The target is the TUDOR domain-containing region of a fungal protein annotated as a hypervirulence associated protein. The site spans a strand carrying His64, Val66, Trp67 and His68, the loop from Ser26 to Gln31, and the stretch from Asp46 to Lys51, where a helix runs into a loop. All structures and binding effects here are computed, and none is measured.

Target sequence: MPASDSKIEDKHGEPINVGDTVAMKSHGGRQYGEVVDLLTTKEQTDEVGAKNPPKVLYDTQTGHRVWHNPGALVHGTDPTK

Starting design, a 91-residue minibinder: DKIKEIYNLFKSLVDKEIKKDSKNVKVTAYDVISKGNGVTLLVLGKGFQLTIDFELDKSGKIKVAGPDDDSDKLDFSASKIADELMKLSNQ

Predicted structure:
């Protein structure tokens, strides 16, 4: 079975893919959105000013494109559930 | 309004740190999102991101959950801004 060459997983070990909805637990459900890219190279993270790959790039519900570590995210919009 | 006060202070602190920065950093957006007793502050610019999350207790004092990430493009620390914000806001 071919696996993706990326092991980008949320806090619970769920694979993160473009189009998924993710939320930051530390933001109490105030910052969530749809994944638009997975930043897996230093060149990609340099473009957004992040220190190290990997990062998950998503569009927030307030219309801002942000990035976070994959392990800091959960799938869904409510990280308290 | 405590949230407006905190937001204005946040913008002032970020603007101050950006003026000290030797890199040509420009802010493109600020945002404030509140839900329940919690608030998330966001600043974005070309090549950087800073997020500070906090909660207001019933007396209006803040507890900072900490900044999210540091940007490679800034010479200042998000934790330094969070500390100063907490100190000034809890006077």
């Amino acid at each position: 079975m071919p696996a993706s060459d990326s092991k980008i997983e949320d806090k619970h070990g769920e694979p993160i893919n473009v189009g998924d909805t993710v939320a930051m637990k530390s933001h109490g459900g105030r910052q969530y959105g749809e994944v638009v890219d997975l930043l897996t190279t230093k060149e990609q993270t340099d473009e957004v000013g992040a220190k190290n790959p990997p990062k998950v790039l998503y569009d927030t519900q307030t219309g801002h494109r942000v990035w976070h570590n994959p392990g800091a995210l959960v799938h869904g919009t409510d990280p308290t559930k | 309004d405590k949230i407006k006060e905190i937001y204005n202070l946040f913008k002032s602190l970020v603007d101050k740190e950006i003026k000290k920065d030797s890199k040509n950093v420009k802010v493109t957006a600020y945002d404030v999102i509140s839900k329940g007793n919690g608030v998330t502050l966001l600043v974005l610019g070309k090549g950087f991101q800073l997020t500070i999350d906090f909660e207001l207790d019933k007396s209006g004092k803040i507890k900072v959950a900490g900044p999210d990430d540091d940007s490679d493009k800034l010479d200042f620390s998000a934790s330094k801004i969070a500390d100063e914000l907490m100190k000034l806001s809890n006077q």

The binder presents a sheet to the site. Its Asp31 hydrogen bonds to the target's Thr62 and His64, Leu42 and Leu44 lie against His64, and Asp53 pairs with the target's Arg30. All mutations are in the binder, and each variant is built from and compared with the template, meaning the best design so far.

Gly38 to Lys with Asp69 to Trp is far inferior by the score. Gly38 only grazes the target's Arg30, while Asp69 rests on its Trp67. The variant has no reliable placement on the target, so its contacts cannot be read. Charge repulsion from Arg30 or crowding by the indole could be responsible.

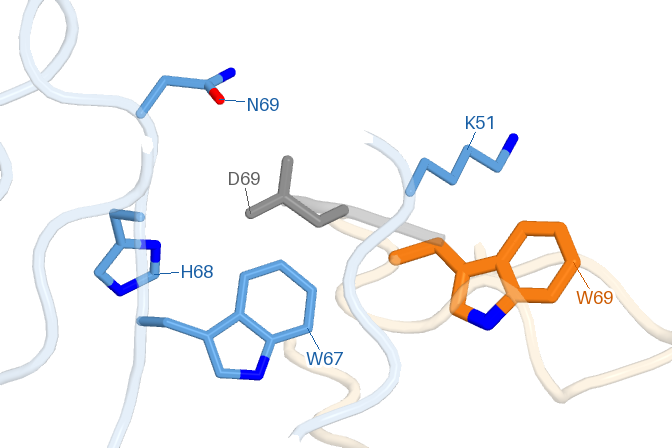
Asp69 to Trp overlaid on the template's pose near target Lys51, Trp67 and His68, with the old side chain gray, the new one orange and target residues blue. The close-ups each come from a single predicted structure, whose polar contacts are dashed; only those that persist from model to model count as bonds in the text.

With Lys35 to Gln, Gly47 to Met and Asp53 to Asn, the modelled interface improves greatly. Gln35 still lies against the target's Arg30, now without a like charge. Met47 packs against target Glu47, which glycine hardly reached. Asn53 gives up the salt bridge to Arg30 and sits on Gly28, while the binder's Phe54 gains a backbone hydrogen bond with His27. The binder's Asp72 also loses an unfavorable approach to target Asp46, along with a backbone bond to Gly49. Credit cannot be divided among the mutations, and all three enter the template.

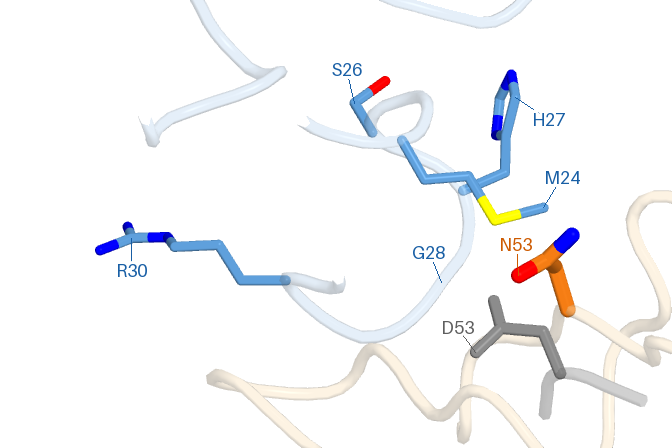
Asp53 to Asn beside target Ser26, His27, Gly28 and Arg30.

Thr51 to Ile plus Phe54 to Tyr makes the modelled interface deteriorate sharply. In the template, Thr51 touches the target's His68 and Phe54 bonds to His27 through its backbone. The variant cannot be placed with confidence. Perhaps isoleucine is too large for that spot, though the tyrosine may equally be at fault.

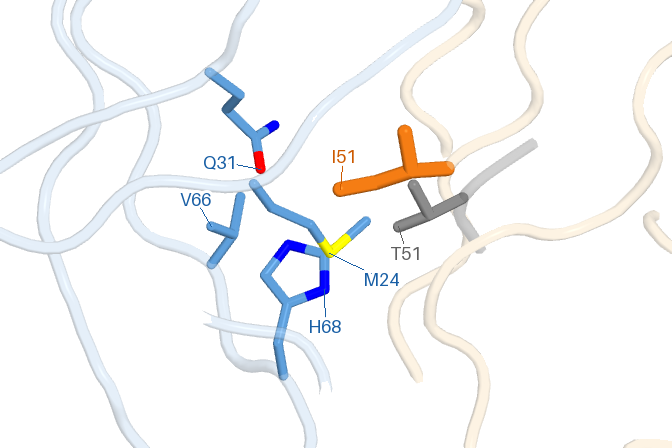
Thr51 to Ile among target Met24, Gln31, Val66 and His68.

Ile33 to Tyr with Asp72 to Val is superior by the score. Tyr33 keeps isoleucine's contacts with the target's Gly29, Arg30, Gln31, Gln61 and Thr62, and adds hydrogen bonds to Thr60 and Thr62. A ring tipped with a hydroxyl plausibly suits this polar patch. Val72 settles against target Gly49 and Lys51, which the aspartate only brushed, and restores the backbone bond to Gly49. The binder's Gln35 also gains a hydrogen bond to Asp78. Both mutations are kept.

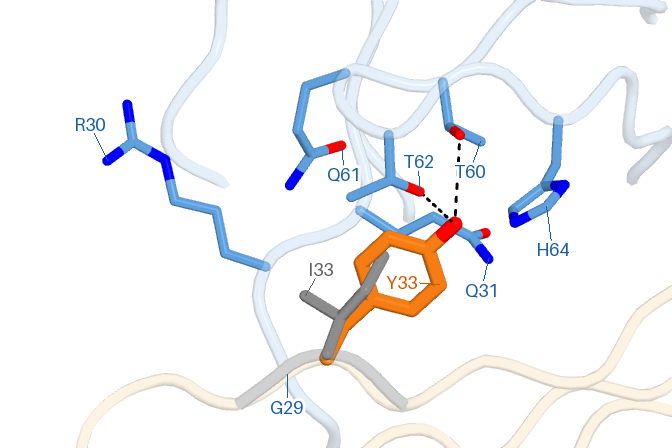
Ile33 to Tyr near target Arg30, Gln31, Thr60 and Thr62.

Phe54 to Ile and Ser71 to Thr leave the score essentially unchanged. In this comparison, either residue at 54 only skims the target's His27 and Gly28. Thr71 gains a hydrogen bond to the backbone of target Gly49 and touches Trp67, but the binder's Glu55 loses contact with His27. These effects may cancel, and the template stays.

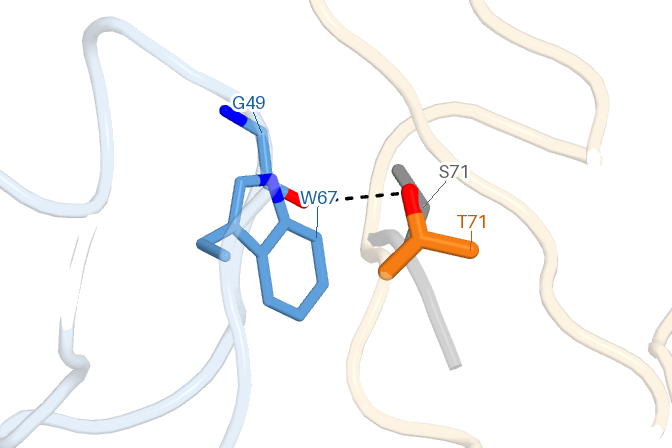
Ser71 to Thr beside target Gly49 and Trp67.

Reverting Tyr33 to Ile and Asn53 to Asp gives a far inferior score. Ile33 touches only the target's Arg30 and Thr62, and the hydroxyl's hydrogen bonds disappear, as does the bond from binder Gln35 to target Asp78. Asp53 recovers its salt bridge with Arg30, which evidently cannot rescue the combination. The result supports Tyr33 and Asn53 as a pair without separating them.

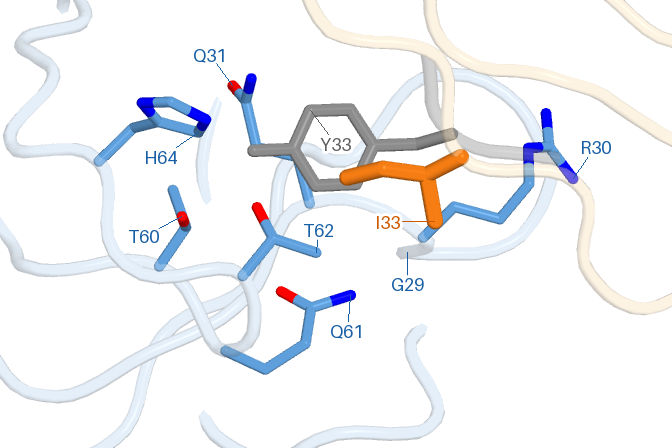
Tyr33 to Ile near target Arg30, Thr60 and Thr62.

Lys4 to Glu, Asn24 to Asp and Ser71 to Thr together score about level with the template, which is retained. Binder positions 4 and 24 make no lasting target contact before or after. Thr71 leans on the target's Trp67, this time without bonding to Gly49, and binder Gln35 picks up Pro79.

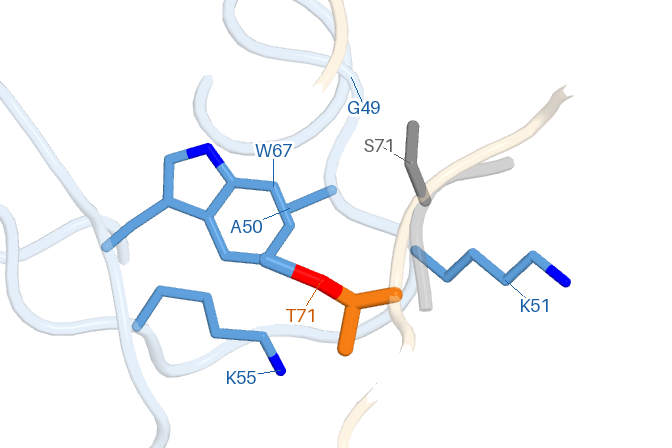
Ser71 to Thr near target Gly49, Lys51 and Trp67.

After Leu44 to Phe and Gln49 to Tyr, the modelled interface deteriorates badly. The template's Leu44 covers the target's His64 and Val66, while Gln49 lies on Val66 and Trp67 and hydrogen bonds to the Trp67 backbone. No dependable pose remains. Two aromatic rings may be too bulky against this strand, and the glutamine's amide is lost too.

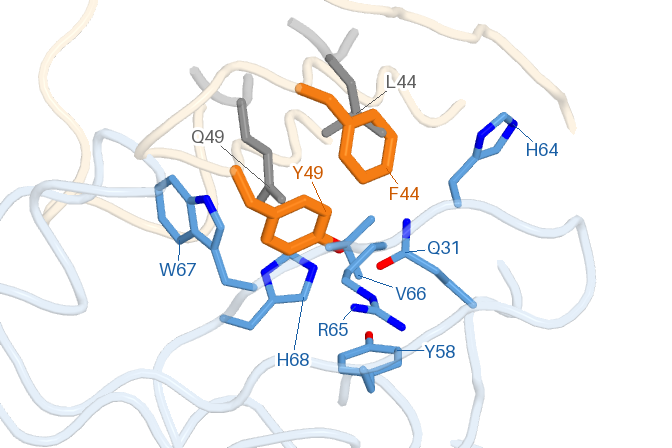
Gln49 to Tyr and Leu44 to Phe overlaid on the template's pose, against target His64, Val66 and Trp67.

Lys4 to Glu with Ser71 to Thr is superior by the score, and both are carried forward. Thr71 hydrogen bonds to the backbone of the target's Gly49, which serine scarcely touched, and binder Gln35 gains Pro79. Glu4 stays clear of the target. Threonine's branching may help position its hydroxyl, but the same bond brought no net gain alongside Ile54. The contacts also do not explain why leaving out Asn24 to Asp should matter, so the cause is uncertain.

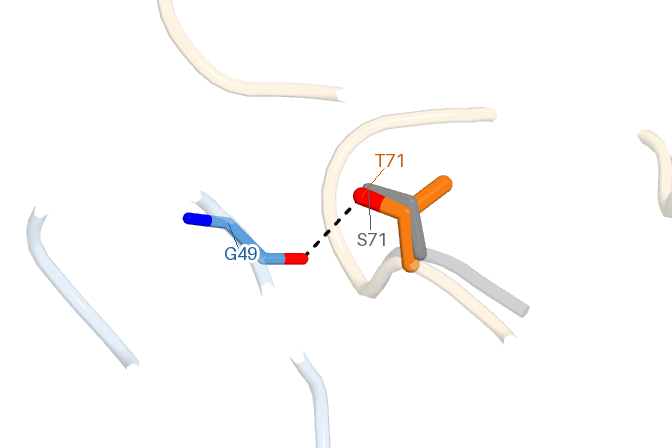
Ser71 to Thr beside target Gly49.

The variant with Gln35 to Ser, Thr40 to Ala and Leu44 to Tyr is much inferior by the score. In the template, Gln35 reaches the target's Gly29, Arg30, Pro79 and Asp78, and Thr40 touches Met24 and bonds to the Gly29 backbone. The variant finds no trustworthy pose. The shorter side chains would probably forfeit those contacts, while tyrosine may crowd target His64 and Val66.

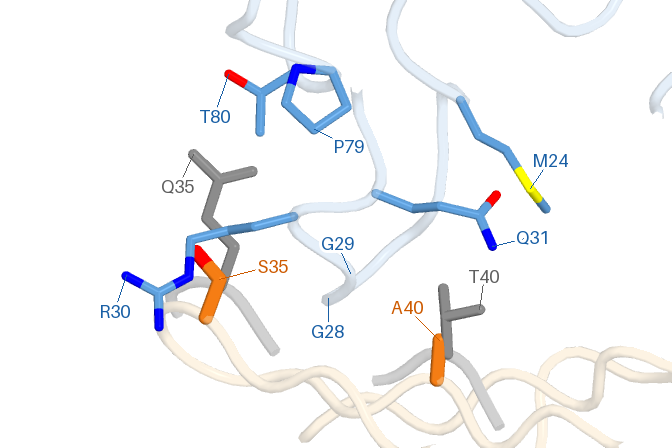
Gln35 to Ser and Thr40 to Ala near target Met24, Gly29, Arg30 and Pro79.

Tyr30 to Phe, Tyr33 to Leu and Asp70 to Tyr cause a steep deterioration of the modelled interface. Tyr30 is marginal, just grazing the target's His64, and Asp70 makes a backbone bond with Lys51. Without a reliable pose, blame is hard to assign. Leucine cannot reproduce Tyr33's side-chain hydrogen bonds to target Thr60 and Thr62, however, which fits the earlier reversion to isoleucine.

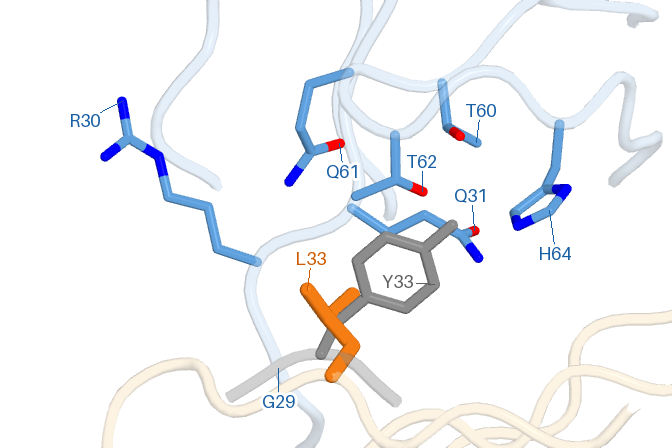
Tyr33 to Leu overlaid on the template's pose near target Arg30, Thr60 and Thr62.

Leu44 to Gly, Ala65 to Glu and Lys73 to Tyr also score far below the template, leaving the binder's placement uncertain. Ala65 has no stable target contact and Lys73 only brushes target Gly49. That makes Gly44 the natural suspect, since it removes the cover over His64 and Val66 and tends to destabilize a strand.

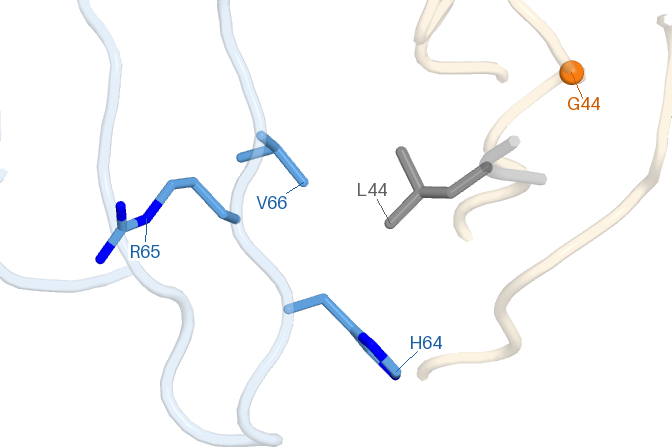
Leu44 to Gly overlaid on the template's pose, facing target His64, Arg65 and Val66.

With Met47 to Asn, Asp69 to Leu and Thr71 to Ser, the modelled interface deteriorates markedly. The binder still has a readable pose. Asn47 hardly reaches the target's Glu47, where methionine packed, and Ser71 loses the hydrogen bond to Gly49. The backbone bond from binder Asp70 to target Lys51 goes too. Neither residue at 69 holds a steady contact. The binder's loops appear to loosen their hold on this end of the site.

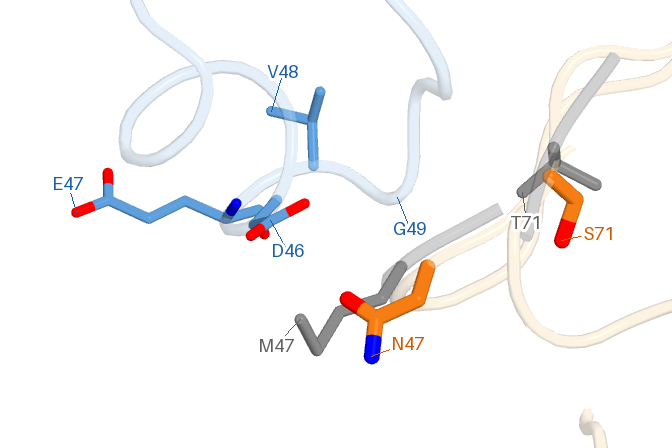
Met47 to Asn and Thr71 to Ser along target Asp46, Glu47, Val48 and Gly49.

Leu44 to Ser with Asp69 to Leu is far inferior by the score, and no convincing pose emerges. Leu69 was compatible with a pose in the previous variant, which points toward Ser44 without proving it. A small polar side chain would be a poor substitute for leucine against the target's His64 and Val66.

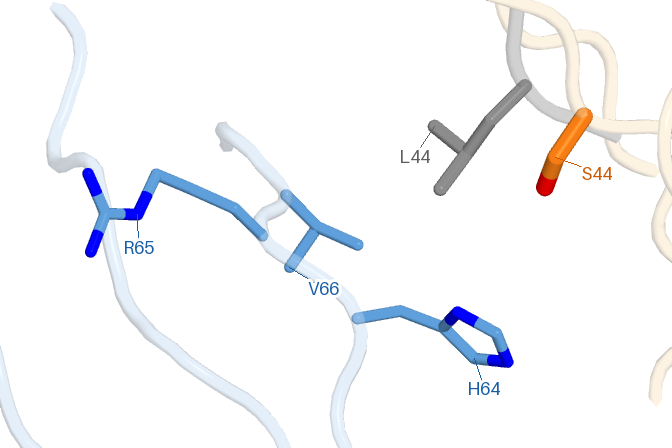
Leu44 to Ser opposite target His64, Arg65 and Val66.

Gln49 to Ile and Asp69 to Tyr bring a large deterioration in the modelled interface, again with no secure placement. Isoleucine cannot make glutamine's side-chain hydrogen bond to the backbone of target Trp67. Asp69 has no steady target contact in the template, but it might support the shape of its own loop, so either mutation could matter.

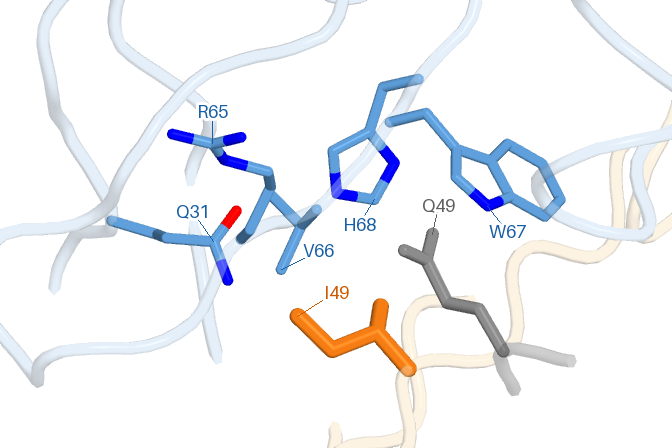
Gln49 to Ile near target Val66, Trp67 and His68.

Phe54 to Gln with Asp70 to Gln proves much inferior by the score, and the pose becomes unreliable. Both template residues bond through their backbones, Phe54 to the target's His27 and Asp70 to its Lys51. Glutamine could in principle do the same, so these contacts do not explain the loss. An effect on the binder's own fold is possible.

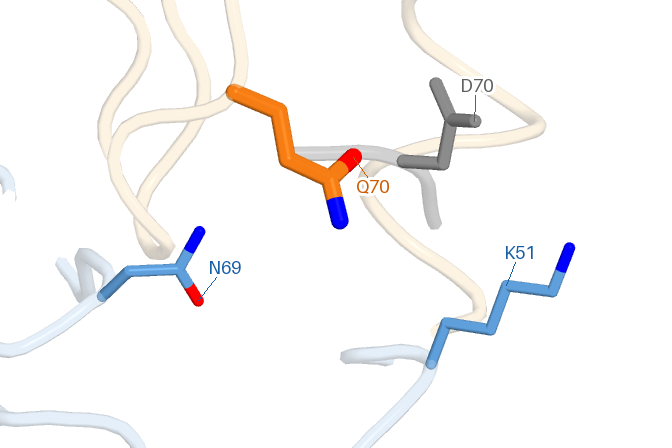
Asp70 to Gln overlaid on the template's pose near target Lys51 and Asn69.

The best design carries Lys4 to Glu, Ile33 to Tyr, Lys35 to Gln, Gly47 to Met, Asp53 to Asn, Ser71 to Thr and Asp72 to Val. It is far superior to the start by the score, and its interface is predicted with confidence.

Final sequence: DKIEEIYNLFKSLVDKEIKKDSKNVKVTAYDVYSQGNGVTLLVLGKMFQLTINFELDKSGKIKVAGPDDDTVKLDFSASKIADELMKLSNQ

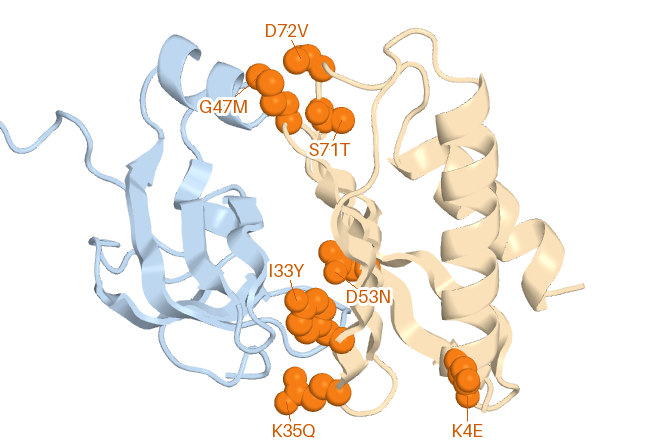
The final complex, with the target pale blue, the binder pale orange and side chains that differ from the start as orange spheres.

For this target, the predictions favor a sheet that combines moderately sized hydrophobic side chains with well-placed polar ones. Binder Leu42 and Leu44 cover the target's His64 and Val66, flanked by Asp31 bonding to Thr62 and His64, and Gln49 bonding to the Trp67 backbone. Position 33 suits tyrosine, whose hydroxyl can reach target Thr60 and Thr62. Around the loop bearing Arg30, the favored binder residues are neutral and polar: Gln35, Thr40 and Asn53. At the other end, binder Met47 packs against target Glu47, while Asp70, Thr71 and Val72 hold the backbone at Gly49 and Lys51.

The predictions argue against enlarging or shrinking Leu44, removing the hydrogen-bonding groups at 33 and 49, putting large hydrophobic residues at 69, or trading Tyr33 and Asn53 for the starting pair and its salt bridge. Every mutation was tested in combination, so these preferences for individual positions remain inferences.